Substitutions in a minibinder for an Achromobacter malic enzyme-like protein

The starting design is a 79-residue minibinder that lays a strand and a helix against a malic enzyme-like NAD(P)-binding protein from Achromobacter. All structures and outcomes here are computed predictions, not measurements, and real binding may differ.

Target: MKIPVFHDDQHGTAITVSAAFINGLKVVGKDIKQVKVVTSGAGAAALACLDLMVDLGLPLENVWVTDIEGVVYEGRTVLMDPDKARFAQKTDARKLAEVIEGADVFLGLSAGGVLKPEMVAAMGPRPLILALANPTPEIL

Starting binder: QPREIIIVLVSGGYIFSGRVPEGLSDEDLAELIDLFNEFMEEAEEAAEEGDVEKIEAIVDKYSKKFSEAFEKIEKRIRQ

The binder's first strand pairs with the target through backbone hydrogen bonds, from binder I6, V8 and V10 to target P127, I129, A131 and A133. Its second strand reaches target T16 and V27. Its first helix runs along the target's A111 to A121 stretch and sets binder F36 among hydrophobic side chains.

In each round, a script makes substitutions in the working design, meaning the best binder so far, and the variant is compared with it.

Q: In round 1, would G13A strengthen the binder's grip? G13 sits in a loop and only grazes target V5.

A: No, it is predicted to weaken the grip, so glycine stays. Alanine finds no lasting contact. The contacts do not explain the loss, though the loop may need a backbone shape that glycine adopts more easily.

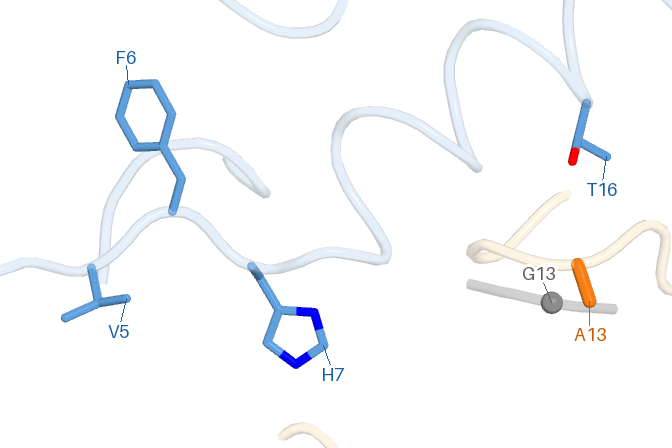
G13A near target V5, F6, H7 and T16, with the old side chain gray, the new one orange and target residues blue. These views use one predicted model apiece and draw its polar contacts as dashes; the description keeps to bonds found in a majority of the models.

Q: Do L9P and V10S together raise, lower or preserve binding? In the first strand, L9 brushes target A131, while V10 rests against target T16, V17 and L132.

A: They lower predicted binding sharply and are dropped. The binder can no longer be placed reliably. Proline lacks a backbone NH and tends to disrupt strands, while serine gives up hydrophobic surface, so either could be responsible.

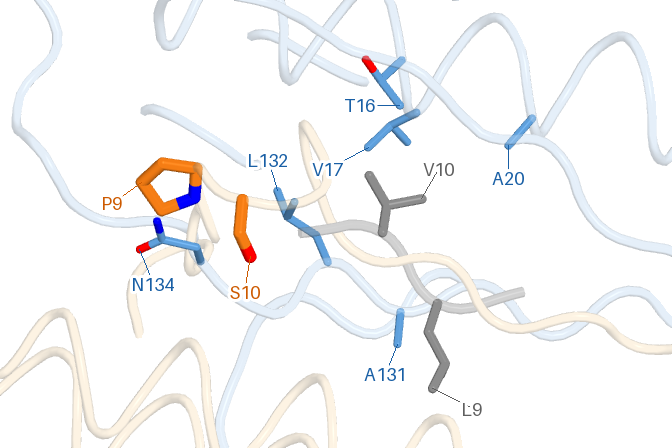
L9P and V10S laid onto the earlier design's pose, near target T16, V17, A131 and L132.

Q: Should the variant with E41L and E44I bind worse than the working design? In the first helix, E41 skims target G112, and E44 contacts target A111 and hydrogen-bonds to its backbone.

A: Yes, it is predicted to be far worse, and both glutamates stay. L41 meets target G112 and I44 meets target S110 and A111, but the hydrogen bond is gone. This target loop may prefer polar neighbours, though the two effects cannot be separated.

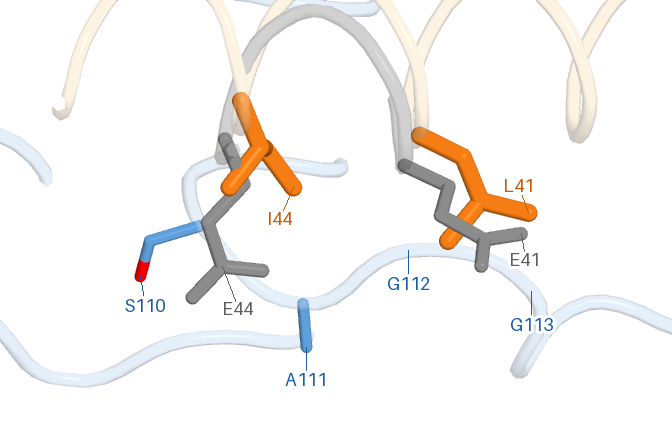
E41L and E44I beside target S110, A111, G112 and G113.

Q: Consider A30G with N37E, both in the first helix. A30 touches target P117, and N37 hydrogen-bonds to the backbone of target G113 and L115. Does the pair raise, lower or preserve binding?

A: It greatly lowers expected binding, leaves no dependable pose and is discarded. Glutamate cannot donate a side-chain hydrogen bond as asparagine does, and glycine tends to loosen helices. Both may contribute.

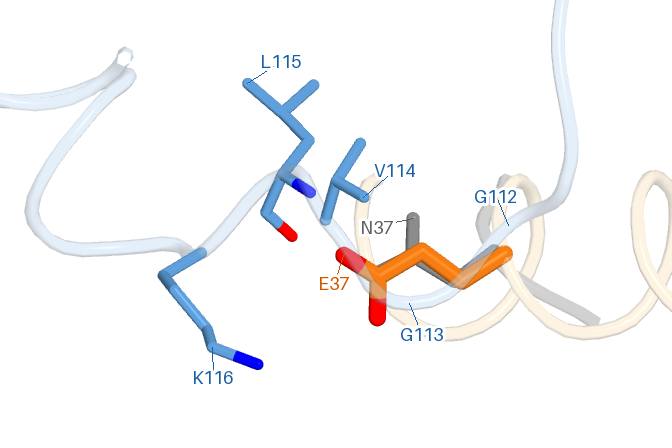
N37E laid onto the earlier design's pose, beside target G112 through K116.

Q: Could I5W with V10L weaken the interaction? These first-strand positions lie against the target, I5 at I129 and V10 at T16, V17 and L132.

A: Yes, the modelled interaction is much weaker, so neither is kept. No trustworthy pose emerges. Tryptophan may be too bulky, or leucine may suit the strand less well than valine, which branches close to the backbone.

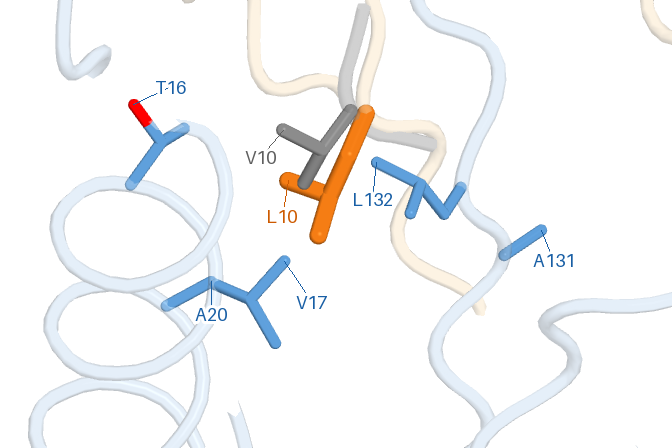
V10L among target T16, V17, A20, A131 and L132.

Q: Is the variant with I6M and R19Y predicted to be the better binder? First-strand I6 contacts target V27, V28 and L128, and second-strand R19 leans on target V27.

A: Yes, it is predicted better and becomes the working design. M6 keeps those contacts and the strand pairing while adding target G24, and Y19 covers both target V27 and V28. A flexible nonpolar chain and an aromatic ring plausibly suit this hydrophobic helix face, but neither can take the credit alone.

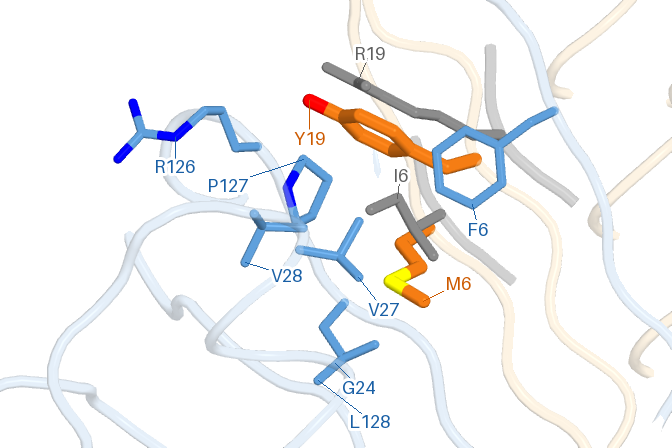
I6M and R19Y near target G24, V27, V28 and L128.

Q: Would P21E tighten the binder's hold? P21 lies in a loop with no consistent target contact.

A: No, the predicted hold is weaker, and proline stays. Glutamate makes no steady contact either, while binder Y19 loses target V28 and binder L29 loses target P117. Proline's rigidity may help position the segments on either side of it.

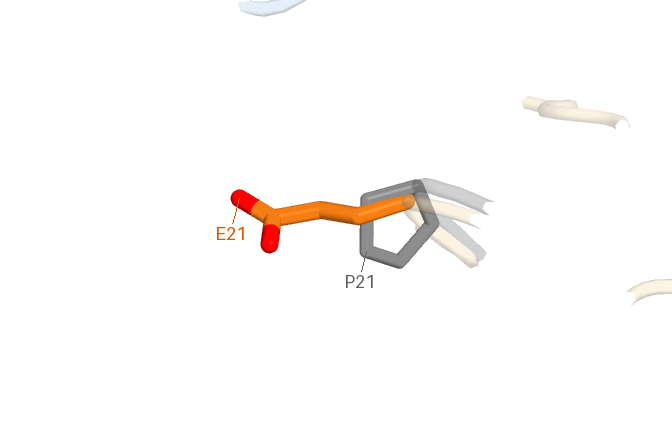
P21E with the old binder laid onto the new pose and no target residue close enough to draw.

Q: Do I7A and A43G raise, lower or preserve binding? First-strand I7 lightly touches target I129, and A43, in the first helix, sits against target A133.

A: They lower computed binding steeply and are set aside. With the pose uncertain, there are no new contacts to interpret. Trimming both side chains may undermine the binder's own fold, since alanine favors strands less than isoleucine and glycine favors helices less than alanine.

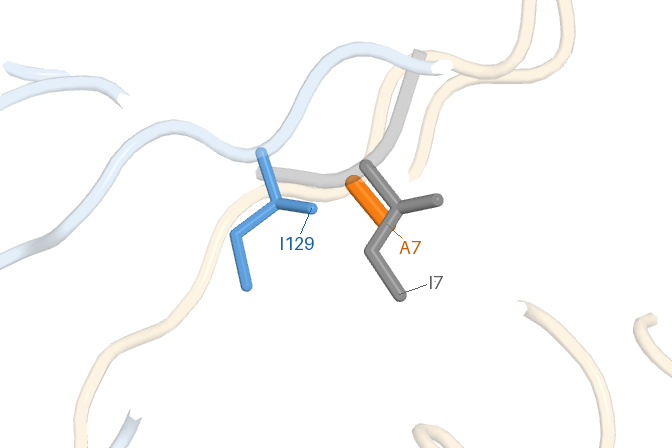
I7A beside target I129.

Q: Should the E48A variant bind worse than the working design? E48, in the first helix, has no regular partner on the target.

A: No, it is predicted to bind about the same, and E48 stays. Alanine finds no partner either, which suggests that this position lies outside the interface.

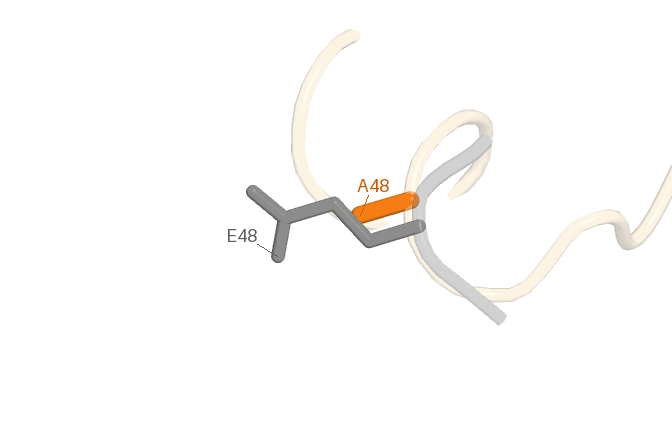
E48A, with no target residue near enough to draw.

Q: Consider M40L in the first helix, where methionine currently contacts target G108, G112 and A131. Does it raise, lower or preserve binding?

A: It raises predicted binding and joins the working design. Leucine stays against target G108 and A131. Elsewhere, binder Y14 and F16 pick up target D9, and binder Y19 reaches target I3. Leucine is less flexible than methionine and may seat the helix more favorably, as it adds no contact of its own.

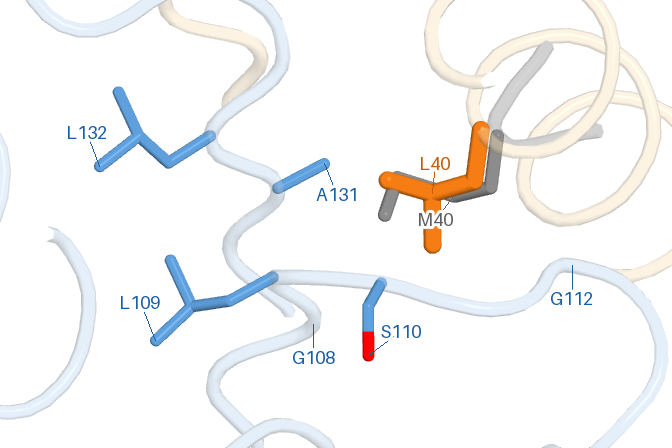
M40L near target G108, L109, G112 and A131.

Q: Could E4G with A47S weaken the interaction? Loop residue E4 lies against target R126, while A47, in the first helix, has no stable contact.

A: Unlikely; the pair is expected to strengthen it, and both are carried forward. G4 only brushes target R126 and P127, and S47 skims target N134, P135 and T136. Binder I7, V8 and V10 gain contact with target I129, L128 and T16 respectively, although binder Y14 loses target D9 and H11, and binder I15 loses a backbone hydrogen bond to target Q10. The first strand may settle more closely, through either substitution or both.

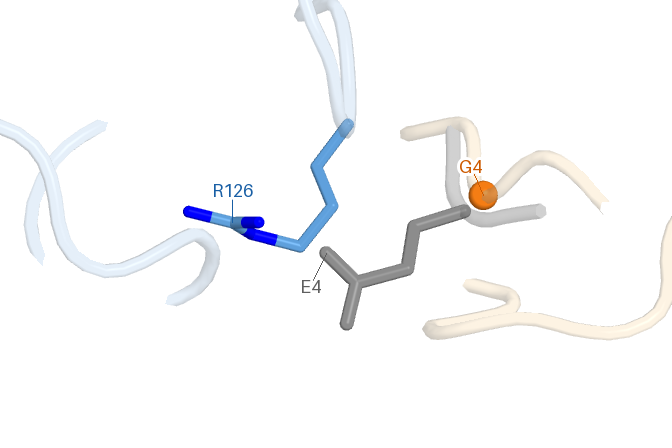
E4G beside target R126.

Q: Is the V10I variant predicted to be the better binder? V10 now touches target T16, V17, L130 and L132.

A: No, it is predicted comparable, so valine stays. Isoleucine keeps the backbone hydrogen bonds and contacts target V17, A20 and L132, with mixed gains and losses elsewhere. Both residues are hydrophobic and branch near the backbone, which probably makes them interchangeable here.

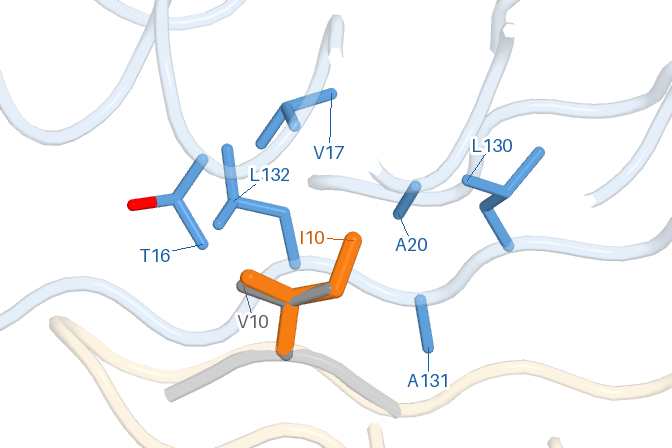
V10I among target T16, V17, A20, L130 and L132.

Q: Would V10I with S47T strengthen the grip? V10 occupies that same patch, and S47 lightly touches target N134, P135 and T136.

A: No, predicted binding stays roughly where it was, and neither is adopted. I10 meets target T16, V17, A20 and L132, while T47 just grazes target N134. Set beside V10I alone, threonine's extra methyl group appears to add little.

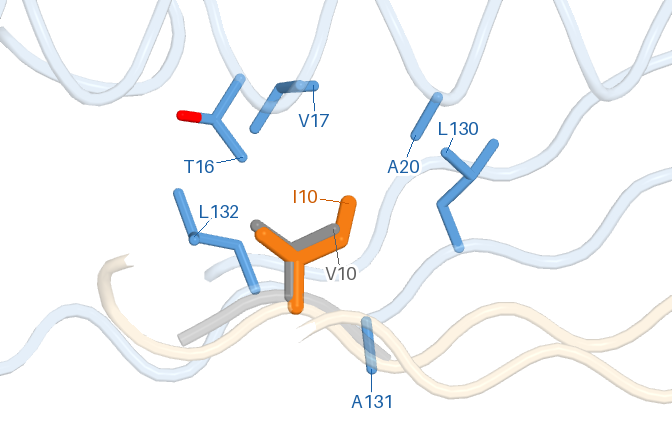
V10I near target T16, V17, A20 and L132.

Q: Do V10I and D34N raise, lower or preserve binding? V10 again starts against target T16, V17, L130 and L132, while D34, in the first helix, has no steady partner.

A: They preserve modelled binding, leaving the working design unchanged. I10 sits as in the previous round, and N34 makes no lasting contact. The charge at binder position 34 seems to matter little.

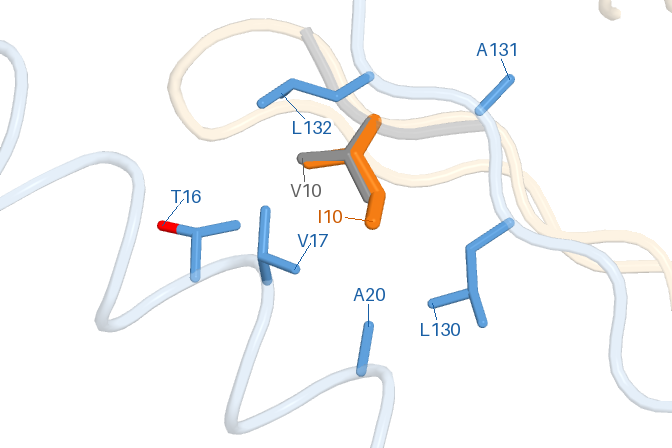
V10I with target V17, A20, L130, A131 and L132.

Q: Should the variant with M6E and Y19K bind worse than the working design? M6 lies against target G24, V27, V28 and L128, and Y19 against target V27 and V28.

A: Yes, far worse in the prediction, so both are dropped. E6 keeps the strand pairing but loses target G24 and V28. K19 hydrogen-bonds to the backbone of target V27 but also loses V28. Charged groups are costly to pull out of water, and this nonpolar patch probably offers little in return.

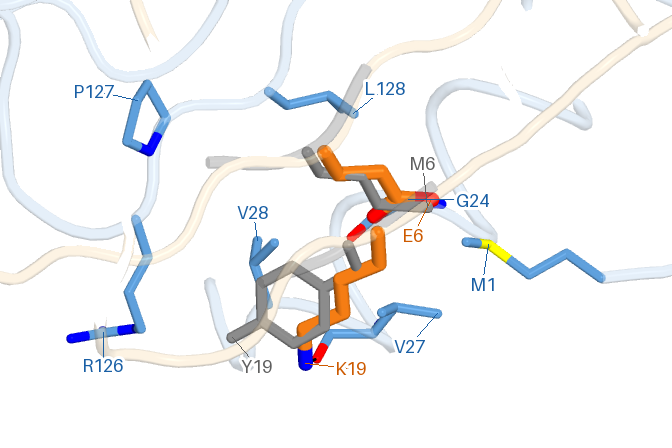
M6E and Y19K near target G24, V27, V28 and L128.

Q: Consider A30S with F36S. A30 touches target P117, and F36 nestles among target F106, L115, I129, L130 and A131. Does the pair raise, lower or preserve binding?

A: It lowers expected binding and is not kept. S30 scarcely reaches target P117, and S36 holds none of the ring's contacts. An emptied hydrophobic pocket is a plausible cause, though F36S is not tested alone.

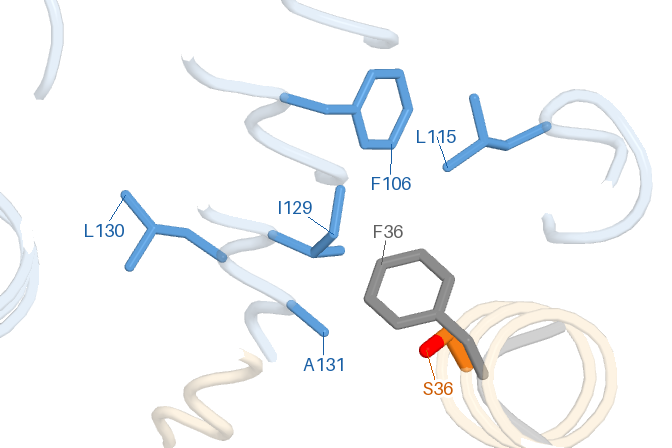
F36S facing target F106, L115, I129, L130 and A131.

Q: Could E48A weaken the interaction in the current working design? E48 still has no consistent target contact.

A: Unlikely; predicted binding stays similar, and E48 is retained. Alanine again makes no steady contact, in agreement with round 9.

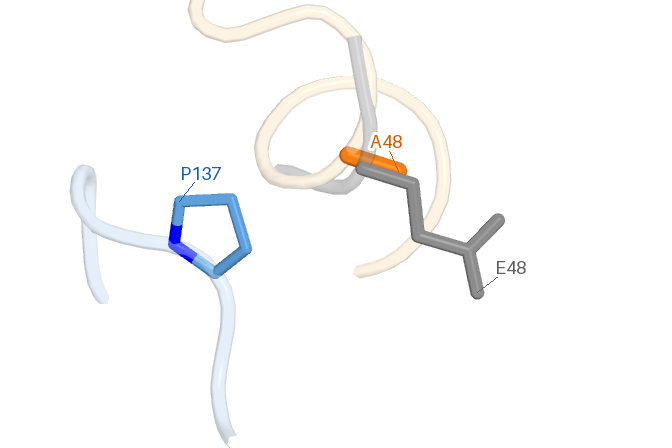
E48A with target P137.

Q: Is the variant with I5F and E44D predicted to be the better binder? I5 rests on target I129, and E44 on target A111.

A: No, it is predicted far worse and is discarded. F5 keeps target I129 and adds V120, but the shorter D44 hardly reaches target A111. Binder V8 loses target L128, and binder V10 and F36 lose target L130. The ring may nudge the strand out of place, the shorter acid may loosen the helix's hold, or both.

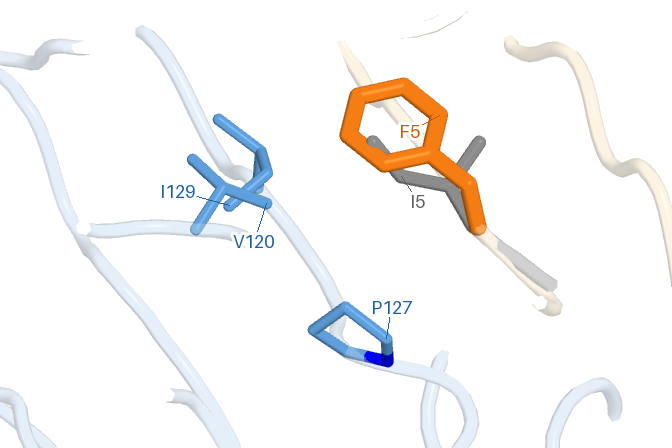
I5F near target V120, P127 and I129.

The best design overall comes from round 11 and carries E4G, I6M, R19Y, M40L and A47S. It is predicted to bind far better than the start, with a confidently modelled interface.

Final binder: QPRGIMIVLVSGGYIFSGYVPEGLSDEDLAELIDLFNEFLEEAEEASEEGDVEKIEAIVDKYSKKFSEAFEKIEKRIRQ

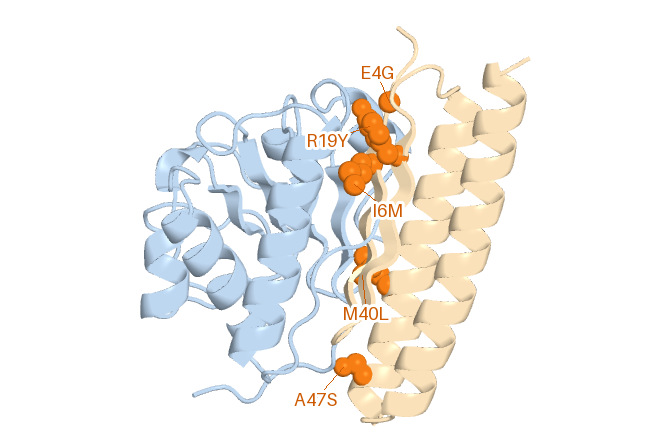
The whole final complex, with the target pale blue, the binder pale orange and side chains that differ from the start as orange spheres.

The predictions favor a binder strand paired with the target's P127 to A133 stretch and lined with medium-sized hydrophobic residues: I5, M6, I7, V8 and either valine or isoleucine at 10. Binder M6 and Y19 together suit the patch around target V27 and V28. Along the binder's helix, L29, A30 and I33 cover the area around target P117, F36 fills a hydrophobic pocket, and leucine is preferred to methionine at 40. Polar binder residues N37 and E44 meet the target loop from A111 to L115. Binder G4 and S47 help as a pair, while D34N and E48A make little difference.

The predictions also favor keeping binder G13 and P21, although they have little or no target contact. They argue against charges at binder 6 and 19, aromatic rings at 5, alanine at 7, proline at 9, serine or leucine at 10, serine at 36, glycine at 30 or 43, and the replacements tried for N37, E41 and E44. Those warnings all come from paired substitutions, so each marks a risk whose individual cost is unknown.